Researcher: The target is the bacterial UPF0434 protein DCL12_06650.

Target sequence: MSLAPALKALLVCPLCKGEVDIREVDREIWCRADGLAFPIRDDIPVMLADEARTLTTDERLDRP

Starting nanobody, numbered sequentially: QWQLVESGGGLVQAGGSLRLSCTASGRTDSDYYDGWYRQTAGNEREWVAIIDPNGNTFYADSVKGRFTISRDNAKNTVYLQMNSLKPEDTAVYYCARIRIRRQAGDIDAYWGQGTPVTVSS

Predicted structure:
Amino acid sequence: MSLAPALKALLVCPLCKGEVDIREVDREIWCRADGLAFPIRDDIPVMLADEARTLTTDERLDRP
Amino acid sequence: QWQLVESGGGLVQAGGSLRLSCTASGRTDSDYYDGWYRQTAGNEREWVAIIDPNGNTFYADSVKGRFTISRDNAKNTVYLQMNSLKPEDTAVYYCARIRIRRQAGDIDAYWGQGTPVTVSS
Repeated sequence: MSLAPALKALLVCPLCKGEVDIREVDREIWCRADGLAFPIRDDIPVMLADEARTLTTDERLDRP
Repeated sequence: QWQLVESGGGLVQAGGSLRLSCTASGRTDSDYYDGWYRQTAGNEREWVAIIDPNGNTFYADSVKGRFTISRDNAKNTVYLQMNSLKPEDTAVYYCARIRIRRQAGDIDAYWGQGTPVTVSS
């Protein structure tokens, strides 16, 4: 399952307003700049810092 | 805050049609997306169709060509016309109104109570 395309086009990090990486398989939306992974619940992005997972150093730096 | 009320669900044979309606109460002076989502037992809700503030429509691959979303702004009502229904379409259907708060960069979703649709084989 994937997010509705209309919603994808509007997503930005709620903190820095920068570009985000939509991780469809992981059901997360990453802001690498702020080190946050926002969850997708019920096919709705939850763009709240209080709900976000902290990215690991490898995830933040795009390292395998 | 919006209150959303769905109607039009029921039991239908495969190949049949249903039209769902969702009427919103409250103010309509914000940019918002209206959508239909559905939920089967043991799963999260999944999107089915969305209409954006400009009237552009978007559909999940599983329903393209069979379902049509439309909106009547004068009645503050959104519709889902469901044709060529399959047993796999059996679910509780929810309408949603989605506000995107550009300043905060977040998304609020407001849900109806759901209307059950059963498609028998």

Modeller: All structures and outcomes here are computed predictions, not measurements, and real binding may differ.

Researcher: What does I98->Y, in the binder's CDR3, do?

Modeller: The variant is predicted to bind worse than the starting design. I98 rests against target L7 and I44, whereas with tyrosine the model cannot place the binder reliably. A bulky ring with a polar tip probably fits poorly between these two aliphatic side chains.

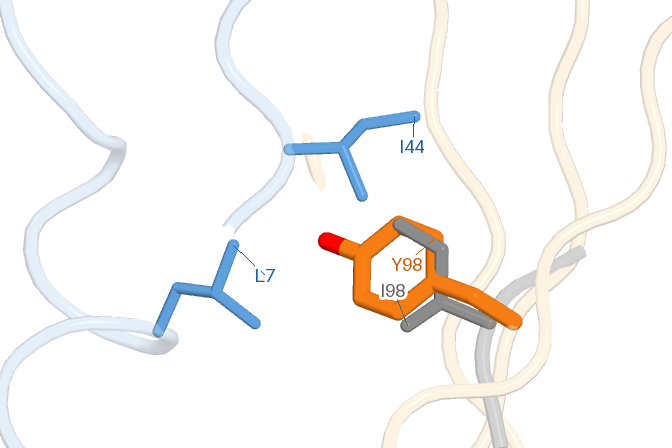
I98->Y beside target L7 and I44, with the old side chain gray, the new one orange and the target's residues blue. Each close-up shows one of several predicted models, with close polar atoms joined by dashes; the text follows the consensus of the predictions, so the two can differ.

Researcher: And I50->F, in CDR2?

Modeller: It is a poorer predicted binder than the start. I50 touches target A4 and L7, where a loop leads into a helix, and the phenylalanine variant has no dependable pose. Both side chains are hydrophobic, so size or shape is the likelier problem.

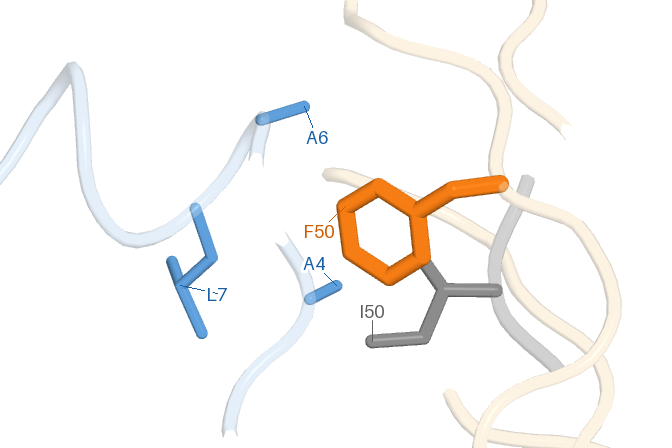
I50->F with target A4, A6 and L7.

Researcher: What about combining I98->Y with D106->L in CDR3?

Modeller: The pair is inferior to the start by the score. Originally I98 meets target L7 and I44, and D106 lies against target L48; the new contacts are uncertain. Leucine could in principle suit L48, but it does not rescue the tyrosine variant, and its own effect is not isolated.

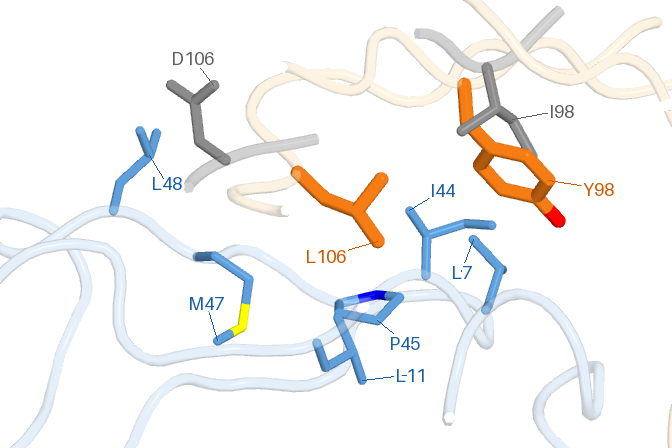
D106->L and I98->Y among target L7, L11, I44, P45, M47 and L48.

Researcher: How does F58->S fare in CDR2?

Modeller: The predicted effect is negative. The F58 ring covers A6 on the target's helix, and with serine no clear binding arrangement emerges. A small polar side chain presumably leaves that nonpolar spot uncovered.

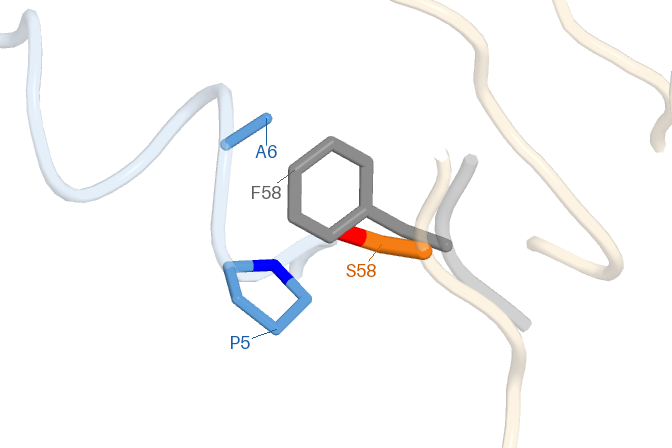
F58->S next to target P5 and A6.

Researcher: What happens with Y33->W, in CDR1?

Modeller: By the model, this variant is less likely to bind than the start. Y33 leans on target A6 and L10, while the tryptophan variant cannot be positioned with confidence. The double ring may be too large to lie along the helix.

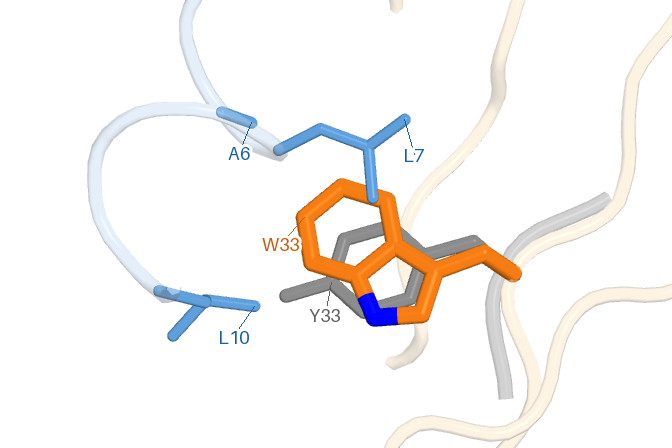
Y33->W alongside target A6, L7 and L10.

Researcher: Suppose F58->E comes together with G105->H in CDR3?

Modeller: That variant is predicted to bind worse. In the starting design, F58 contacts target A6, and G105 only grazes target V12, P14, K17 and M47. Afterwards the pose is unreliable. Losing the ring could matter, as with serine, but either mutation may be responsible.

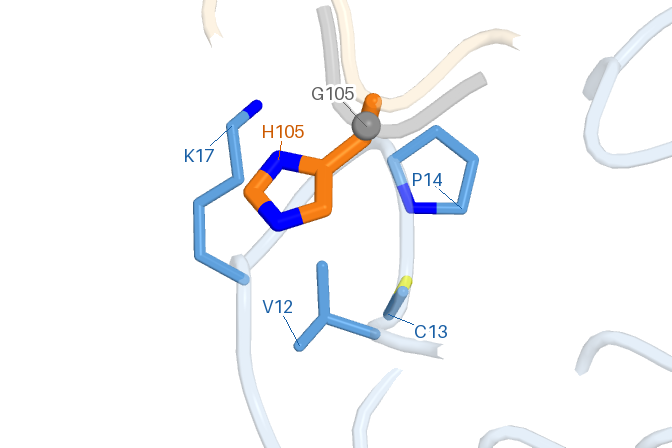
G105->H near target V12, C13, P14 and K17, with the variant laid onto the earlier design's pose.

Researcher: And A109->I, toward the end of CDR3?

Modeller: It is inferior by the score, so the start remains the best design so far. A109 sits against target I44, and the isoleucine variant yields no trustworthy contacts. There may be too little room for a larger, branched side chain.

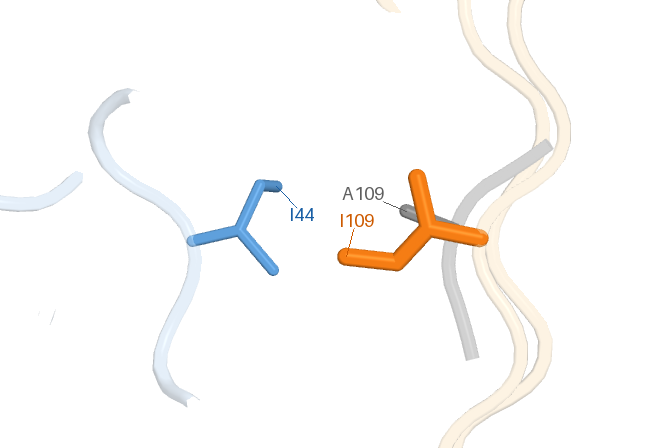
A109->I by target I44, superimposed on the earlier design's pose.

Researcher: What does I107->F do in the same loop?

Modeller: This variant is predicted to bind better and becomes the best design so far. I107 reaches only target P45, whereas phenylalanine keeps that contact and adds target L7, L10 and L11. The ring appears to span a hydrophobic patch between the target's helix and loop, which seems to outweigh binder I98 losing touch with L7.

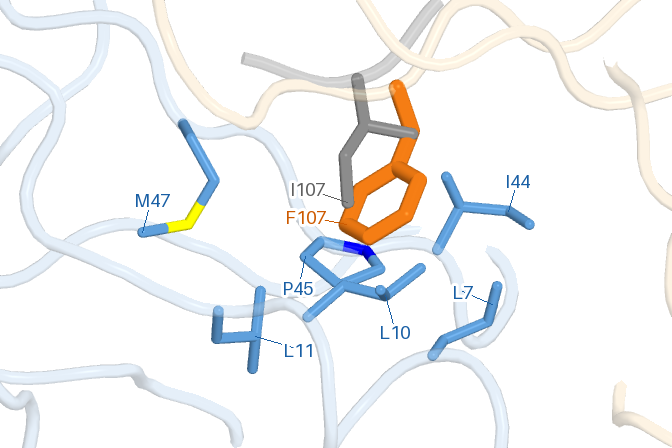
I107->F amid target L7, L10, L11, I44, P45 and M47.

Researcher: From there, what about G105->H with the reversal F107->I?

Modeller: The predicted effect is negative, and F107 stays. G105 skims target L10 and M47, and F107 engages target L7, L10, L11 and P45, but the double variant has no settled placement. Giving up the ring is a plausible cause, although histidine may contribute.

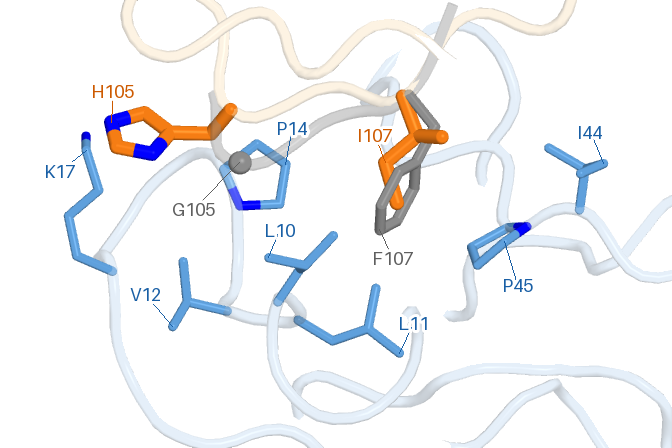
F107->I and G105->H with target L10, L11, V12, P14, K17, I44 and P45.

Researcher: How about R101->T, also in CDR3?

Modeller: It is a far poorer predicted binder than the best design so far. R101 has no consistent contact with the target, yet threonine leaves the complex poorly defined. The contacts do not explain this; arginine might help maintain the shape of CDR3.

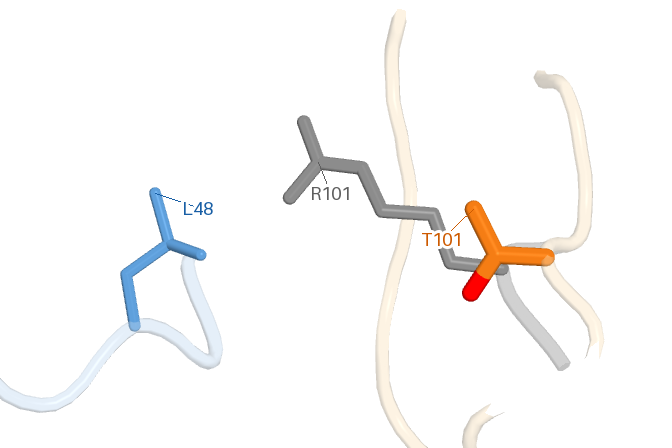
R101->T shown with target L48.

Researcher: And A104->D, further along CDR3?

Modeller: By the model, it is much less likely to bind. A104 lightly brushes target V12, P14 and K17, and the aspartate variant finds no convincing pose. A nearby lysine might seem to invite a negative charge, but the cost of stripping water from that charge beside valine and proline may dominate.

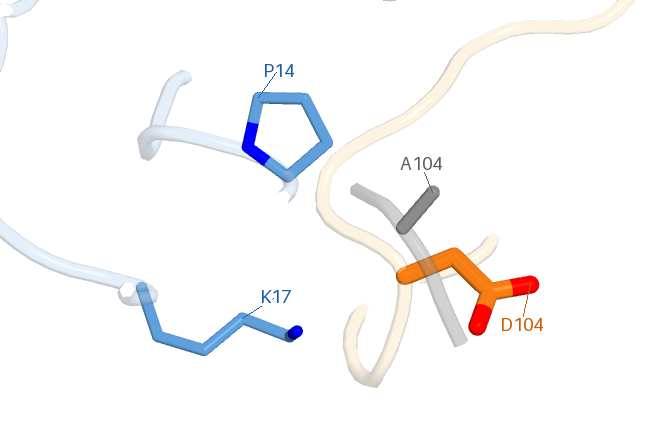
A104->D near target P14 and K17.

Researcher: Back in CDR1, what does Y33->L give?

Modeller: It is superior by the score, so L33 joins F107 in the best design so far. Tyrosine contacts target A6 and L10, while leucine meets target L7 instead. Elsewhere, binder W47 loses target L3, and binder I50 loses target A4 and L7. The contacts alone do not account for the gain, but a smaller aliphatic residue may sit more easily against the helix, consistent with the tryptophan result.

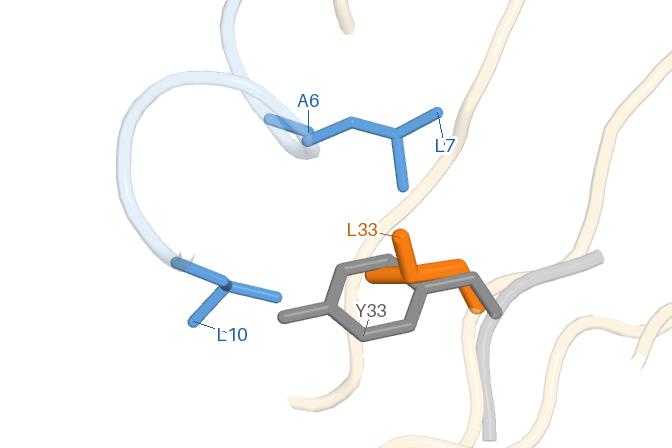
Y33->L beside target A6, L7 and L10.

Researcher: What if that design takes F107->W?

Modeller: It is predicted to bind worse. Tryptophan touches the same target residues as phenylalanine, L7, L10, L11 and P45, and binder E46 picks up target M1. Nothing there explains the decline, though the larger ring may fit the patch less comfortably.

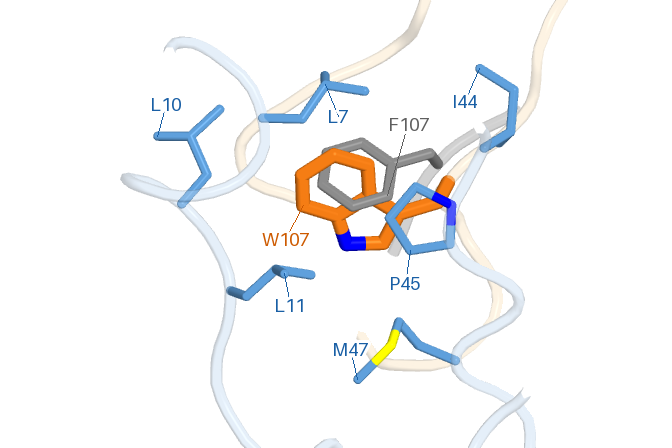
F107->W among target L7, L10, L11, I44, P45 and M47.

Researcher: And I98->R?

Modeller: The predicted effect is strongly negative. In the best design so far, I98 again touches both L7 and I44 of the target; with arginine the binder's position is unresolved. Burying a charge there is probably costly and, together with the tyrosine result, suggests a need for a compact nonpolar residue.

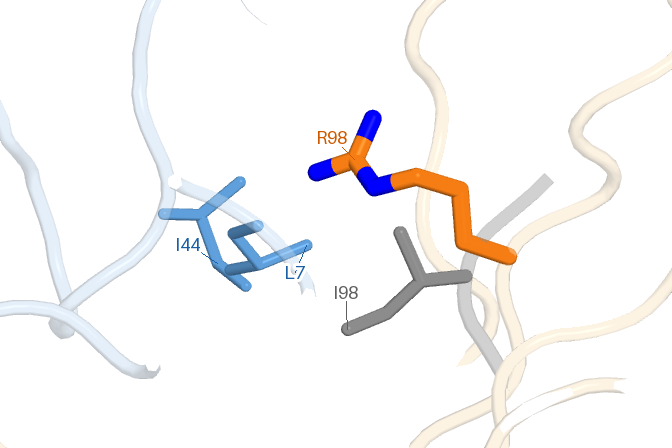
I98->R with target L7 and I44, overlaid on the earlier design's pose.

Researcher: What comes of A104->N?

Modeller: Predicted binding is about the same, and A104 is kept. Alanine now just grazes target P14, and asparagine makes only glancing contact with target V12, P14 and K17. Since asparagine resembles aspartate in size, charge may be what hurts with aspartate, although those variants also differ at binder position 33.

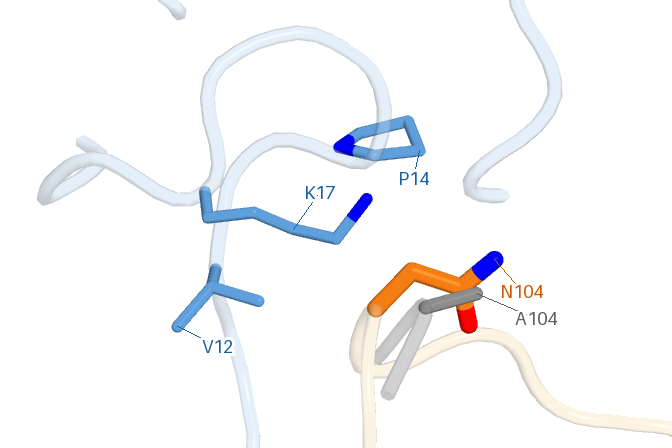
A104->N next to target V12, P14 and K17.

Researcher: How do F58->I and F107->L fare together?

Modeller: The variant is far inferior by the score. F58 lies over target P5 and A6, and F107 over target L7, L10, L11 and P45. With both rings replaced, no reliable complex is predicted. Smaller aliphatic residues may cover these surfaces inadequately, but the two effects cannot be separated.

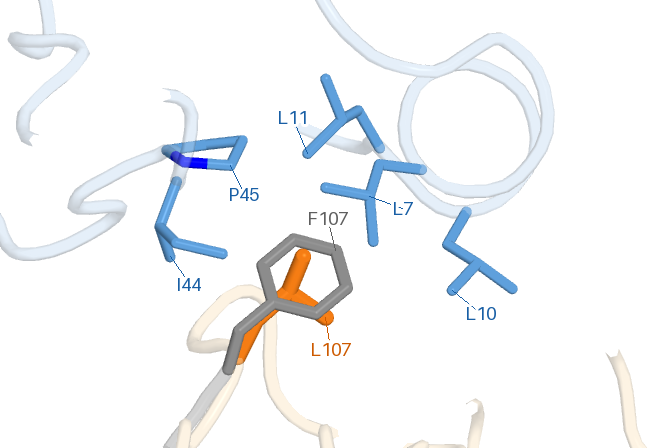
F107->L with target L7, L10, L11, I44 and P45.

Researcher: And F107->P alone?

Modeller: It is predicted to bind much worse. The ring's contacts with target L7, L10, L11 and P45 give way to an uncertain pose. Proline is probably too short to span the patch, and its constrained backbone may also distort CDR3.

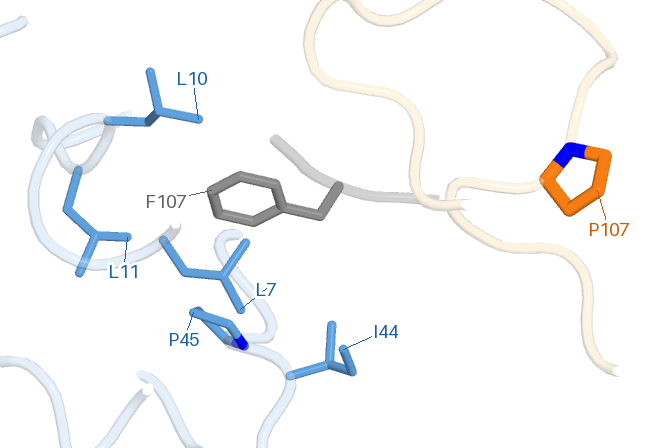
F107->P placed on the earlier design's pose, with target L7, L10, L11, I44 and P45.

Researcher: What does G105->Q change?

Modeller: The score is essentially unchanged, so G105 stays. Glycine makes faint contact with target L10, L11, V12 and M47, while glutamine settles against target P14 and K17. There seems to be room for a side chain here, but those contacts bring no clear predicted benefit.

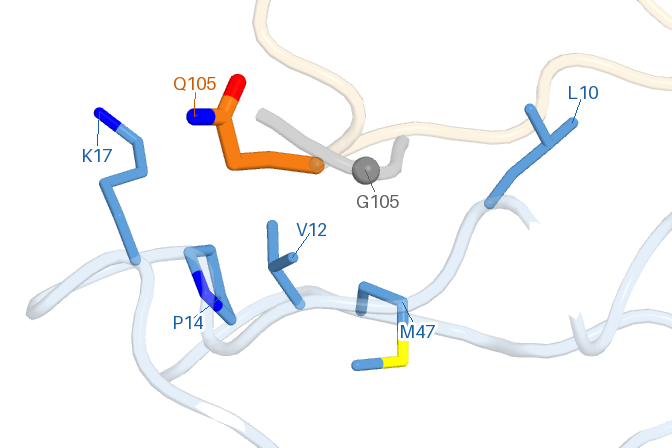
G105->Q near target L10, V12, P14, K17 and M47.

Researcher: What about D106->Q with A109->P, both in CDR3?

Modeller: This is a better predicted binder, and both mutations are kept. D106 and A109 by now make only marginal contact with target L48 and I44, respectively; Q106 and P109 pack against those same residues, while binder Y37 loses target D43. Glutamine offers a longer, uncharged neighbour for leucine, and proline may add compact nonpolar surface while stiffening the loop. Neither can be credited alone.

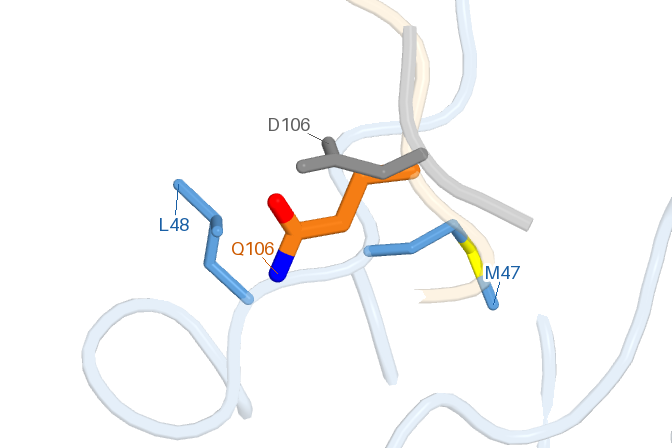
D106->Q beside target M47 and L48.

Researcher: Which design is best overall?

Modeller: The one carrying Y33->L, D106->Q, I107->F and A109->P. It is predicted to bind far better than the start, and its interface is modelled with confidence.

Its sequence: QWQLVESGGGLVQAGGSLRLSCTASGRTDSDYLDGWYRQTAGNEREWVAIIDPNGNTFYADSVKGRFTISRDNAKNTVYLQMNSLKPEDTAVYYCARIRIRRQAGQFDPYWGQGTPVTVSS

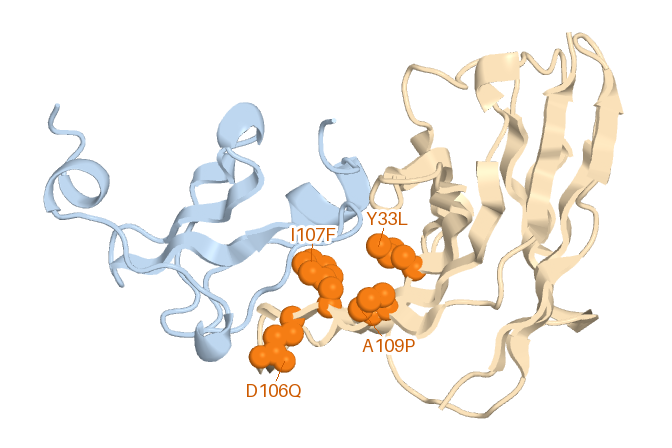
The whole final complex, with the target pale blue, the binder pale orange and the side chains that differ from the start as orange spheres.

Researcher: What does this target want from a binder?

Modeller: The predictions favor well-fitted hydrophobic coverage of its helix and neighbouring loops. Binder F107 spans target L7, L10, L11, P45 and M47, and phenylalanine is preferred there to isoleucine, tryptophan or proline. Around it, aliphatic binder residues L33, I98 and I100 meet target L7, I44 and L10, respectively, and the F58 ring covers target P5 and A6. Neutral Q106 and compact P109 are favored as a pair, against target L48 and I44.

The framework contributes too, although no variant probes it. Binder Y37 and W111 rest on target I44, binder R45 forms a salt bridge with target D42, and binder E44 hydrogen-bonds to that residue's backbone. Binder W47 lies against target A4 and P5 and hydrogen-bonds with target S2 and D43.

On the binder, the predictions argue against bulkier rings at 33, 50 and 98, arginine at 98, serine at 58, aspartate at 104 and isoleucine at 109. They also favor keeping R101, even though it has no steady contact with the target.